Client: How does a binder grip greasy helical side chains when a cluster of charged arginines sits right beside them? That is the problem at this site on urease subunit gamma from Acinetobacter baylyi.

The target: MELNPTEKDKMLIFTAGLVAERRKARGLKLNYPEAVAFISAALLEGARDGMSVAELMHYGTTLLSKSDVMDGVAEMIAEVQVEATFPDGSKLVTVHQPIV

The starting minibinder: QSFVDQAVDAQREVLEKMGYPFKIYRLEDGGALVVVYLDYEDENPENPEVEVFPILLNRVAEKPMTFNVTGMSDEEIFQRALARYEEIKRENQ

The two are predicted to dock like this:
């Protein structure tokens, strides 16, 4: 069995997101790629749990505060975008200014 | 190329890109263990941890395990990770 590129990308987000989640749980501040992965993984999980695009766009802004990330990371992340699978098909979810 | 090969390659790619130290163990049944060292910024962490991603023949385990590795050799870390892998296999039989 071979993974197509979309399945491979989701596996990468899954791994990076779980590592970032554990580091955050230990009280460590996340760097730029870790923060992106954390939010991205949460959006993918939320879509699989039945959240709508609109719900995810709000949810994505509730996940990390400035204190959760290294200095400057919040301002570096203008948006996070994932292609998520919903019961009615795949859709893009874009979360603008996710860390405030 | 098998599922395990592809999953290992994907995990190696992201871990290398993010700069995490890791080790990969190929198992006799064809599965794998990816061990990620969570303290990449600290040369001498007081409470070092690893996160282990078991790769079964047809899927990556949904929940990685984490544990403190203070004073543990590579072999001890591997054996602890292997024990969890074997537990997951029994639960799915």
């Amino acid at each position: 069995m071979e993974l197509n590129p979309t399945e491979k990308d989701k596996m990468l987000i899954f791994t990076a997101g779980l590592v970032a989640e554990r580091r955050k749980a230990r009280g460590l501040k996340l760097n730029y790629p870790e923060a992106v992965a954390f939010i991205s993984a949460a959006l993918l999980e939320g879509a699989r749990d039945g959240m709508s695009v609109a719900e995810l766009m709000h949810y994505g802004t509730t996940l990390l505060s400035k204190s959760d990330v290294m200095d400057g990371v919040a301002e570096m992340i203008a948006e996070v975008q994932v292609e998520a699978t919903f019961p009615d098909g795949s859709k893009l979810v874009t979360v603008h200014q996710p860390i405030v | 190329q098998s599922f395990v090969d592809q999953a290992v390659d994907a995990q190696r790619e992201v871990l290398e890109k993010m700069g995490y130290p890791f080790k990969i163990y190929r198992l006799e049944d064809g599965g794998a263990l990816v061990v990620v060292y969570l303290d990449y910024e600290d040369e001498n962490p007081e409470n070092p941890e690893v996160e282990v991603f078991p790769i079964l023949l047809n899927r990556v385990a949904e929940k990685p395990m984490t544990f403190n590795v203070t004073g543990m050799s590579d072999e001890e870390i591997f054996q602890r990770a292997l024990a969890r892998y074997e537990e997951i296999k029994r639960e799915n039989q």

Consultant: The binder covers the nonpolar stretch with its first helix and a strand, and meets the arginines with acidic side chains. Every structure and outcome here is computed, and none is measured.

Client: Does p.Gln1Glu/p.Glu51Met improve predicted binding to the target?

Consultant: Yes, and this mutant becomes the incumbent, the design that further substitutions build on. On the binder's third strand, Glu51 only grazes target Leu18, Val19 and Arg22, whereas Met51 rests against all three. A flexible, uncharged side chain plausibly suits those hydrocarbon surfaces, including the arginine's stem. Binder position 1 hardly reaches the target either way, so methionine is the likelier cause, though the two substitutions are not separated.

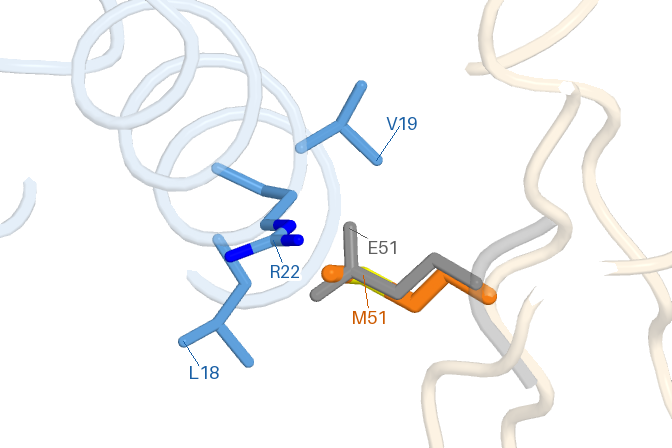
Position 51 in p.Glu51Met, with the old side chain gray, the new one orange, and target Leu18, Val19 and Arg22 blue. Dashes in these pictures mark polar contacts in a single prediction; the text follows the consensus of the predictions, so the two can differ.

Client: Is p.Val14Ala expected to be a stronger binder?

Consultant: No, it is predicted to bind about as well, so valine stays. Either side chain on the binder's first helix touches target Leu12 and Thr15. Binder Gln11 loses its hydrogen bond to target Thr15, but new contacts along the helix may compensate.

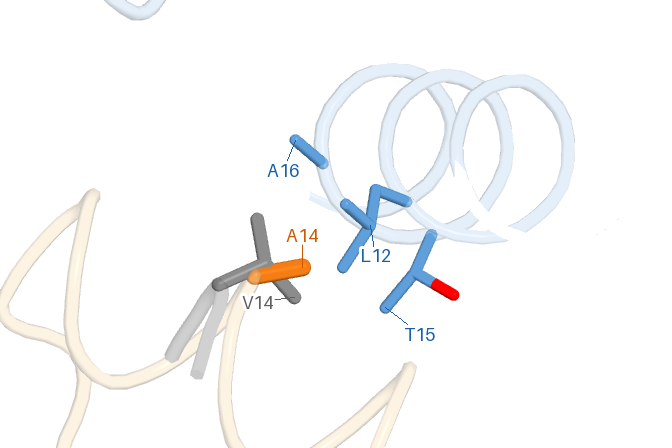
The p.Val14Ala substitution beside target Leu12, Thr15 and Ala16.

Client: Does p.Arg59Lys retain, exceed or fall short of the incumbent's modelled binding?

Consultant: It retains it, and is not adopted. Neither side chain at this binder loop position makes a steady contact with the target, and both are positively charged.

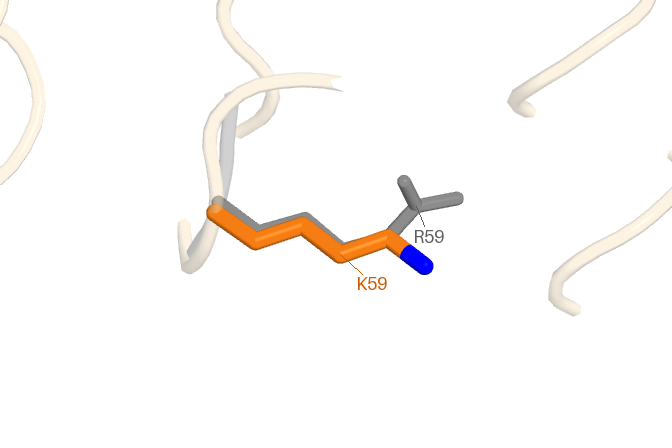
The p.Arg59Lys substitution, with no target residue near enough to draw.

Client: Does p.Leu38Trp/p.Val60Leu bring about stronger predicted binding?

Consultant: No, predicted binding weakens, and the pair is dropped. Both are binder loop positions. Leu38 lies against target Val19 and Arg22, with a backbone hydrogen bond to Arg23. Tryptophan spreads onto target Arg23 and Arg26 but loses that bond, and binder Met51 parts from target Arg22. Leucine at 60 keeps target Met11 and adds Phe14. The extra bulk may disturb the fit, though neither substitution can be blamed alone.

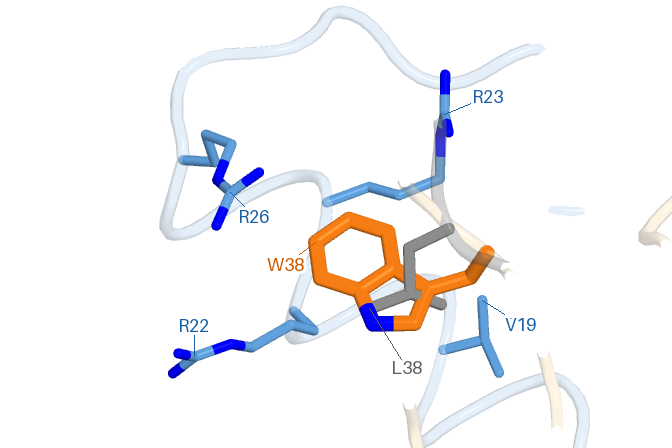
The p.Leu38Trp substitution with target Val19, Arg22, Arg23 and Arg26.

Client: Can p.Pro64Tyr be regarded as beneficial?

Consultant: No, it is predicted to be detrimental, so proline stays. Both residues touch target Leu18 from a binder loop, but the mutant loses the hydrogen bond from binder Tyr20 to target Glu34 and the salt bridge from binder Glu49 to target Arg26. Proline's rigidity may help keep the binder aligned.

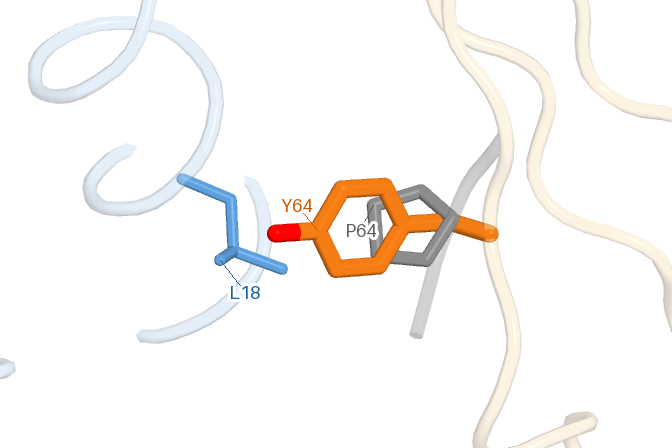
The p.Pro64Tyr substitution next to target Leu18.

Client: Could p.Ala10Val give the binder a tighter modelled hold?

Consultant: Yes, a tighter hold is predicted, making this the incumbent. On the binder's first helix, Ala10 merely brushes target Leu12, while valine nestles against target Lys8, Met11 and Leu12. Its extra methyl groups probably fill a gap lined by nonpolar side chains and the lysine's stem.

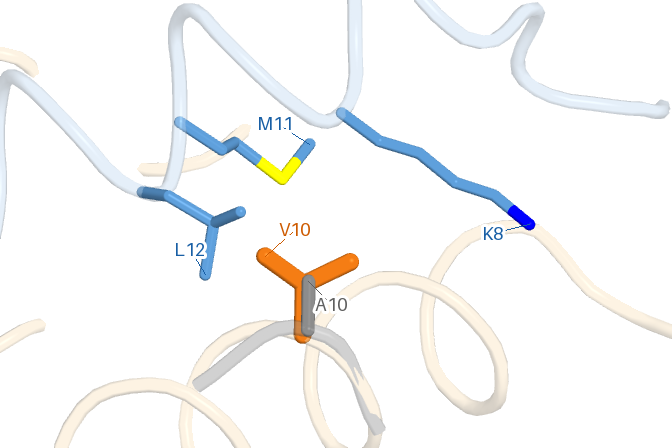
The p.Ala10Val substitution among target Lys8, Met11 and Leu12.

Client: With binder Val10 in place, does p.Val14Ala improve predicted binding?

Consultant: No, it is roughly neutral again, and the incumbent stands. Alanine still reaches target Leu12 and Thr15. Binder Glu13 and Leu15 gain contact with those same residues, perhaps making up for the smaller side chain.

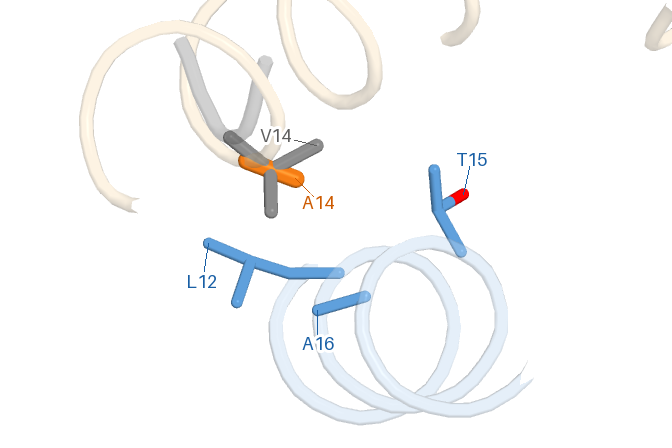
The p.Val14Ala substitution facing target Leu12, Thr15 and Ala16.

Client: Is the p.Phe3Tyr mutant computed to be a stronger binder?

Consultant: Yes, slightly stronger in the prediction, and it is carried forward. Early in the binder's first helix, phenylalanine touches target Met1, Leu3 and Met11; tyrosine keeps only Met1 and Leu3. Its hydroxyl shows no hydrogen bond to the target, and distant polar contacts both form and break, so the contacts do not clearly explain the small gain.

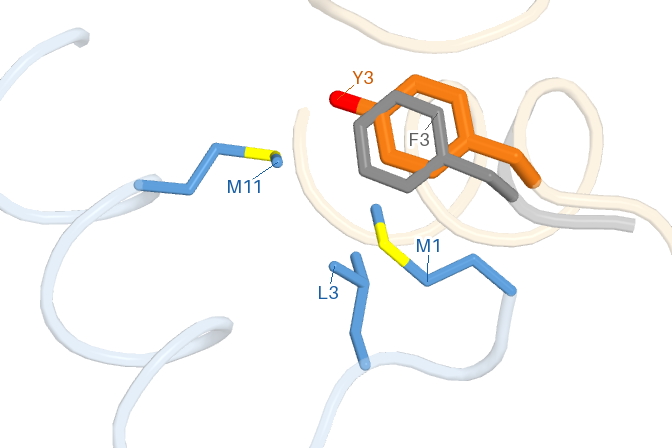
The p.Phe3Tyr substitution with target Met1, Leu3 and Met11.

Client: Does p.Phe53His match, exceed or fall short of the incumbent's predicted binding?

Consultant: It falls far short and is discarded. Binder Phe53, on the third strand, covers target Thr15, Leu18 and Val19 in the middle of the site. The mutant cannot be placed on the target with confidence, so its contacts are unknown. A smaller, more polar ring is presumably a poor partner for this largely nonpolar patch.

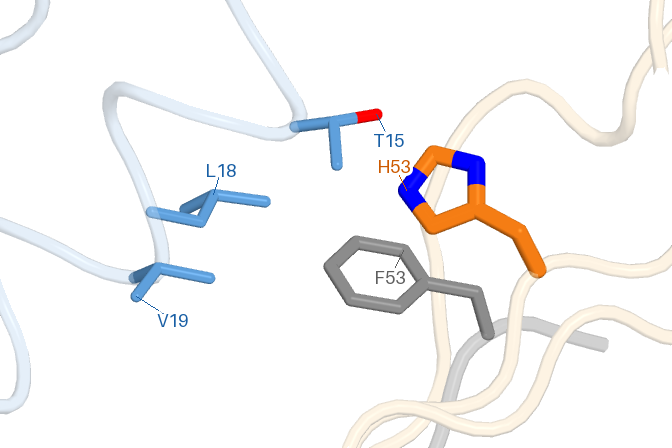
The p.Phe53His substitution with target Thr15, Leu18 and Val19.

Client: Does p.Gln11His lead to stronger modelled binding than the incumbent's?

Consultant: Yes, stronger binding is predicted, and this mutant takes over. On the binder's first helix, Gln11 touches target Thr15 and hydrogen-bonds to it. Histidine does the same and also leans on target Met11. Its ring seems to suit a spot that offers both a polar partner and a surface to cover.

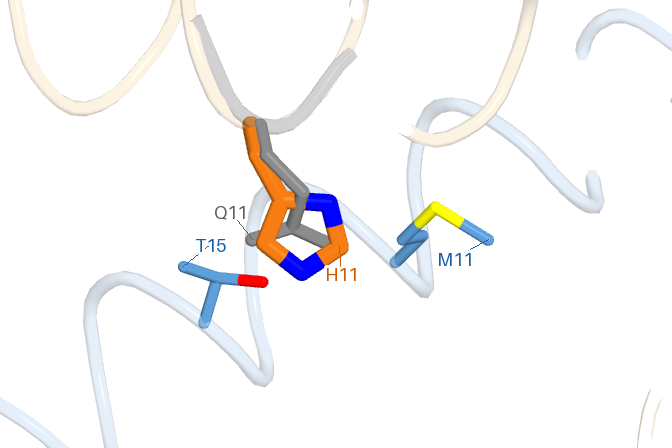
The p.Gln11His substitution beside target Met11 and Thr15.

Client: Can p.Val14Ala/p.Glu41Asp be considered beneficial for engaging the target?

Consultant: No, the prediction is that it is probably detrimental, so it is left behind. Binder Val14 now also reaches target Ala16, which alanine misses. In a binder loop, Asp41 forms a salt bridge to target Arg23 where Glu41 has no steady contact, but binder Glu43 loses its own bridge to that arginine. One bridge may simply replace another while packing thins, though the two effects cannot be separated.

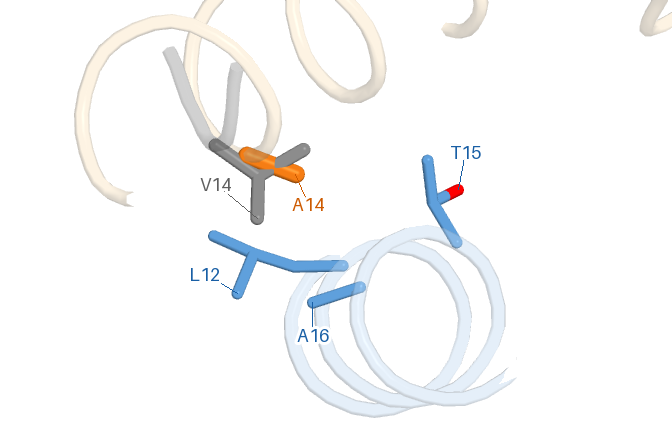
The p.Val14Ala substitution near target Leu12, Thr15 and Ala16.

Client: Could p.Thr66Ala/p.Val69Ile tighten the predicted hold?

Consultant: No, the modelled hold stays similar, and neither is kept. On the binder's fourth strand, alanine touches target Arg22 as threonine does, suggesting that the hydroxyl is dispensable. Binder loop position 69 has no lasting target contact in either form.

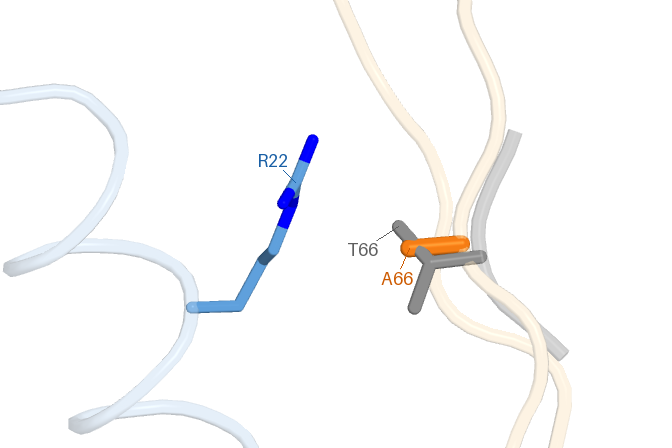
The p.Thr66Ala substitution next to target Arg22.

Client: Does p.Phe22Ser improve computed binding?

Consultant: No, predicted binding gets worse, so phenylalanine stays. Neither residue on the binder's first strand steadily touches the target. Even so, binder Leu38 loses its contact with target Val19 and its backbone hydrogen bond to Arg23, and binder Tyr20 also leaves that arginine. The ring may support these loops from within the binder's fold.

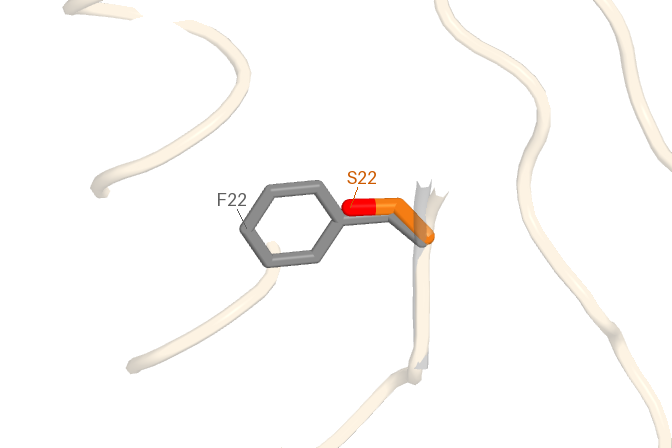
The p.Phe22Ser substitution, with no target residue close enough to show.

Client: Is p.Tyr3Trp predicted to be a stronger binder?

Consultant: No, it is modelled as weaker, and tyrosine remains. In the incumbent, binder Tyr3 touches only target Leu3, while tryptophan also reaches Met1 and Glu2. However, binder Gln6 loses its contact with target Glu2 and its hydrogen bond to the backbone of Leu3. The larger ring may crowd out its neighbor.

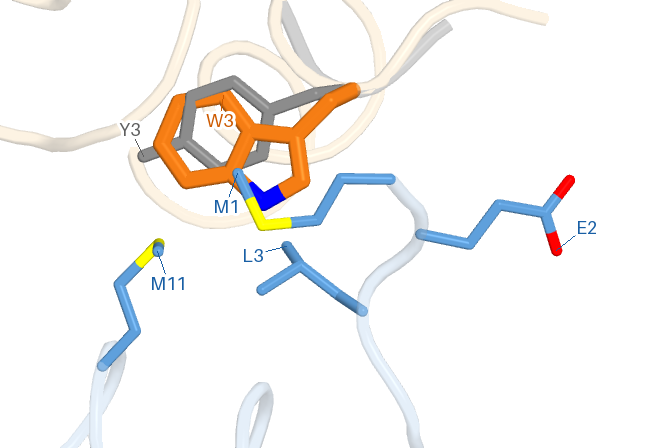
The p.Tyr3Trp substitution with target Met1, Glu2, Leu3 and Met11.

Client: Which design comes out best overall?

Consultant: The one carrying p.Gln1Glu/p.Phe3Tyr/p.Ala10Val/p.Gln11His/p.Glu51Met. It is predicted to bind far better than the starting design, with a confidently modelled interface.

Its sequence: ESYVDQAVDVHREVLEKMGYPFKIYRLEDGGALVVVYLDYEDENPENPEVMVFPILLNRVAEKPMTFNVTGMSDEEIFQRALARYEEIKRENQ

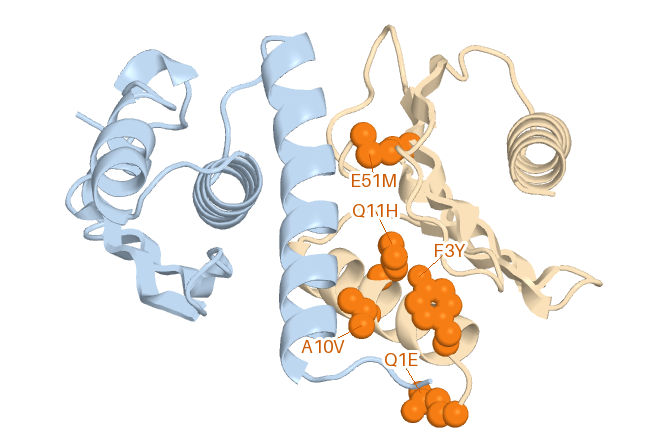
The final complex, with the target pale blue, the binder pale orange, and side chains that differ from the start as orange spheres.

Client: So what does this target want from a binder?

Consultant: The predictions favor close nonpolar cover of the target's helical face. Binder Phe53 and Met51 lie over target Leu18 and Val19, and a compact, branched Val10 meets target Lys8, Met11 and Leu12. Binder position 11 does well with histidine, which packs while bonding to target Thr15. Binder position 14 accepts valine or, as a lone substitution, alanine, and position 3 slightly prefers tyrosine to phenylalanine.

Around that center, the favored design pairs binder Asp39, Glu43 and Glu49 with the target's arginines. Binder Tyr20 and Tyr40 hydrogen-bond to target Glu34, and binder Gln6 to the target's backbone.

On the binder, the predictions argue against a polar ring at 53, tryptophan at 3, added bulk at 38 and 60 together, tyrosine in place of Pro64, and serine in place of Phe22. Touching more of the target is not enough: larger side chains appear to help where there is a gap to fill, and to hurt where they displace a good fit.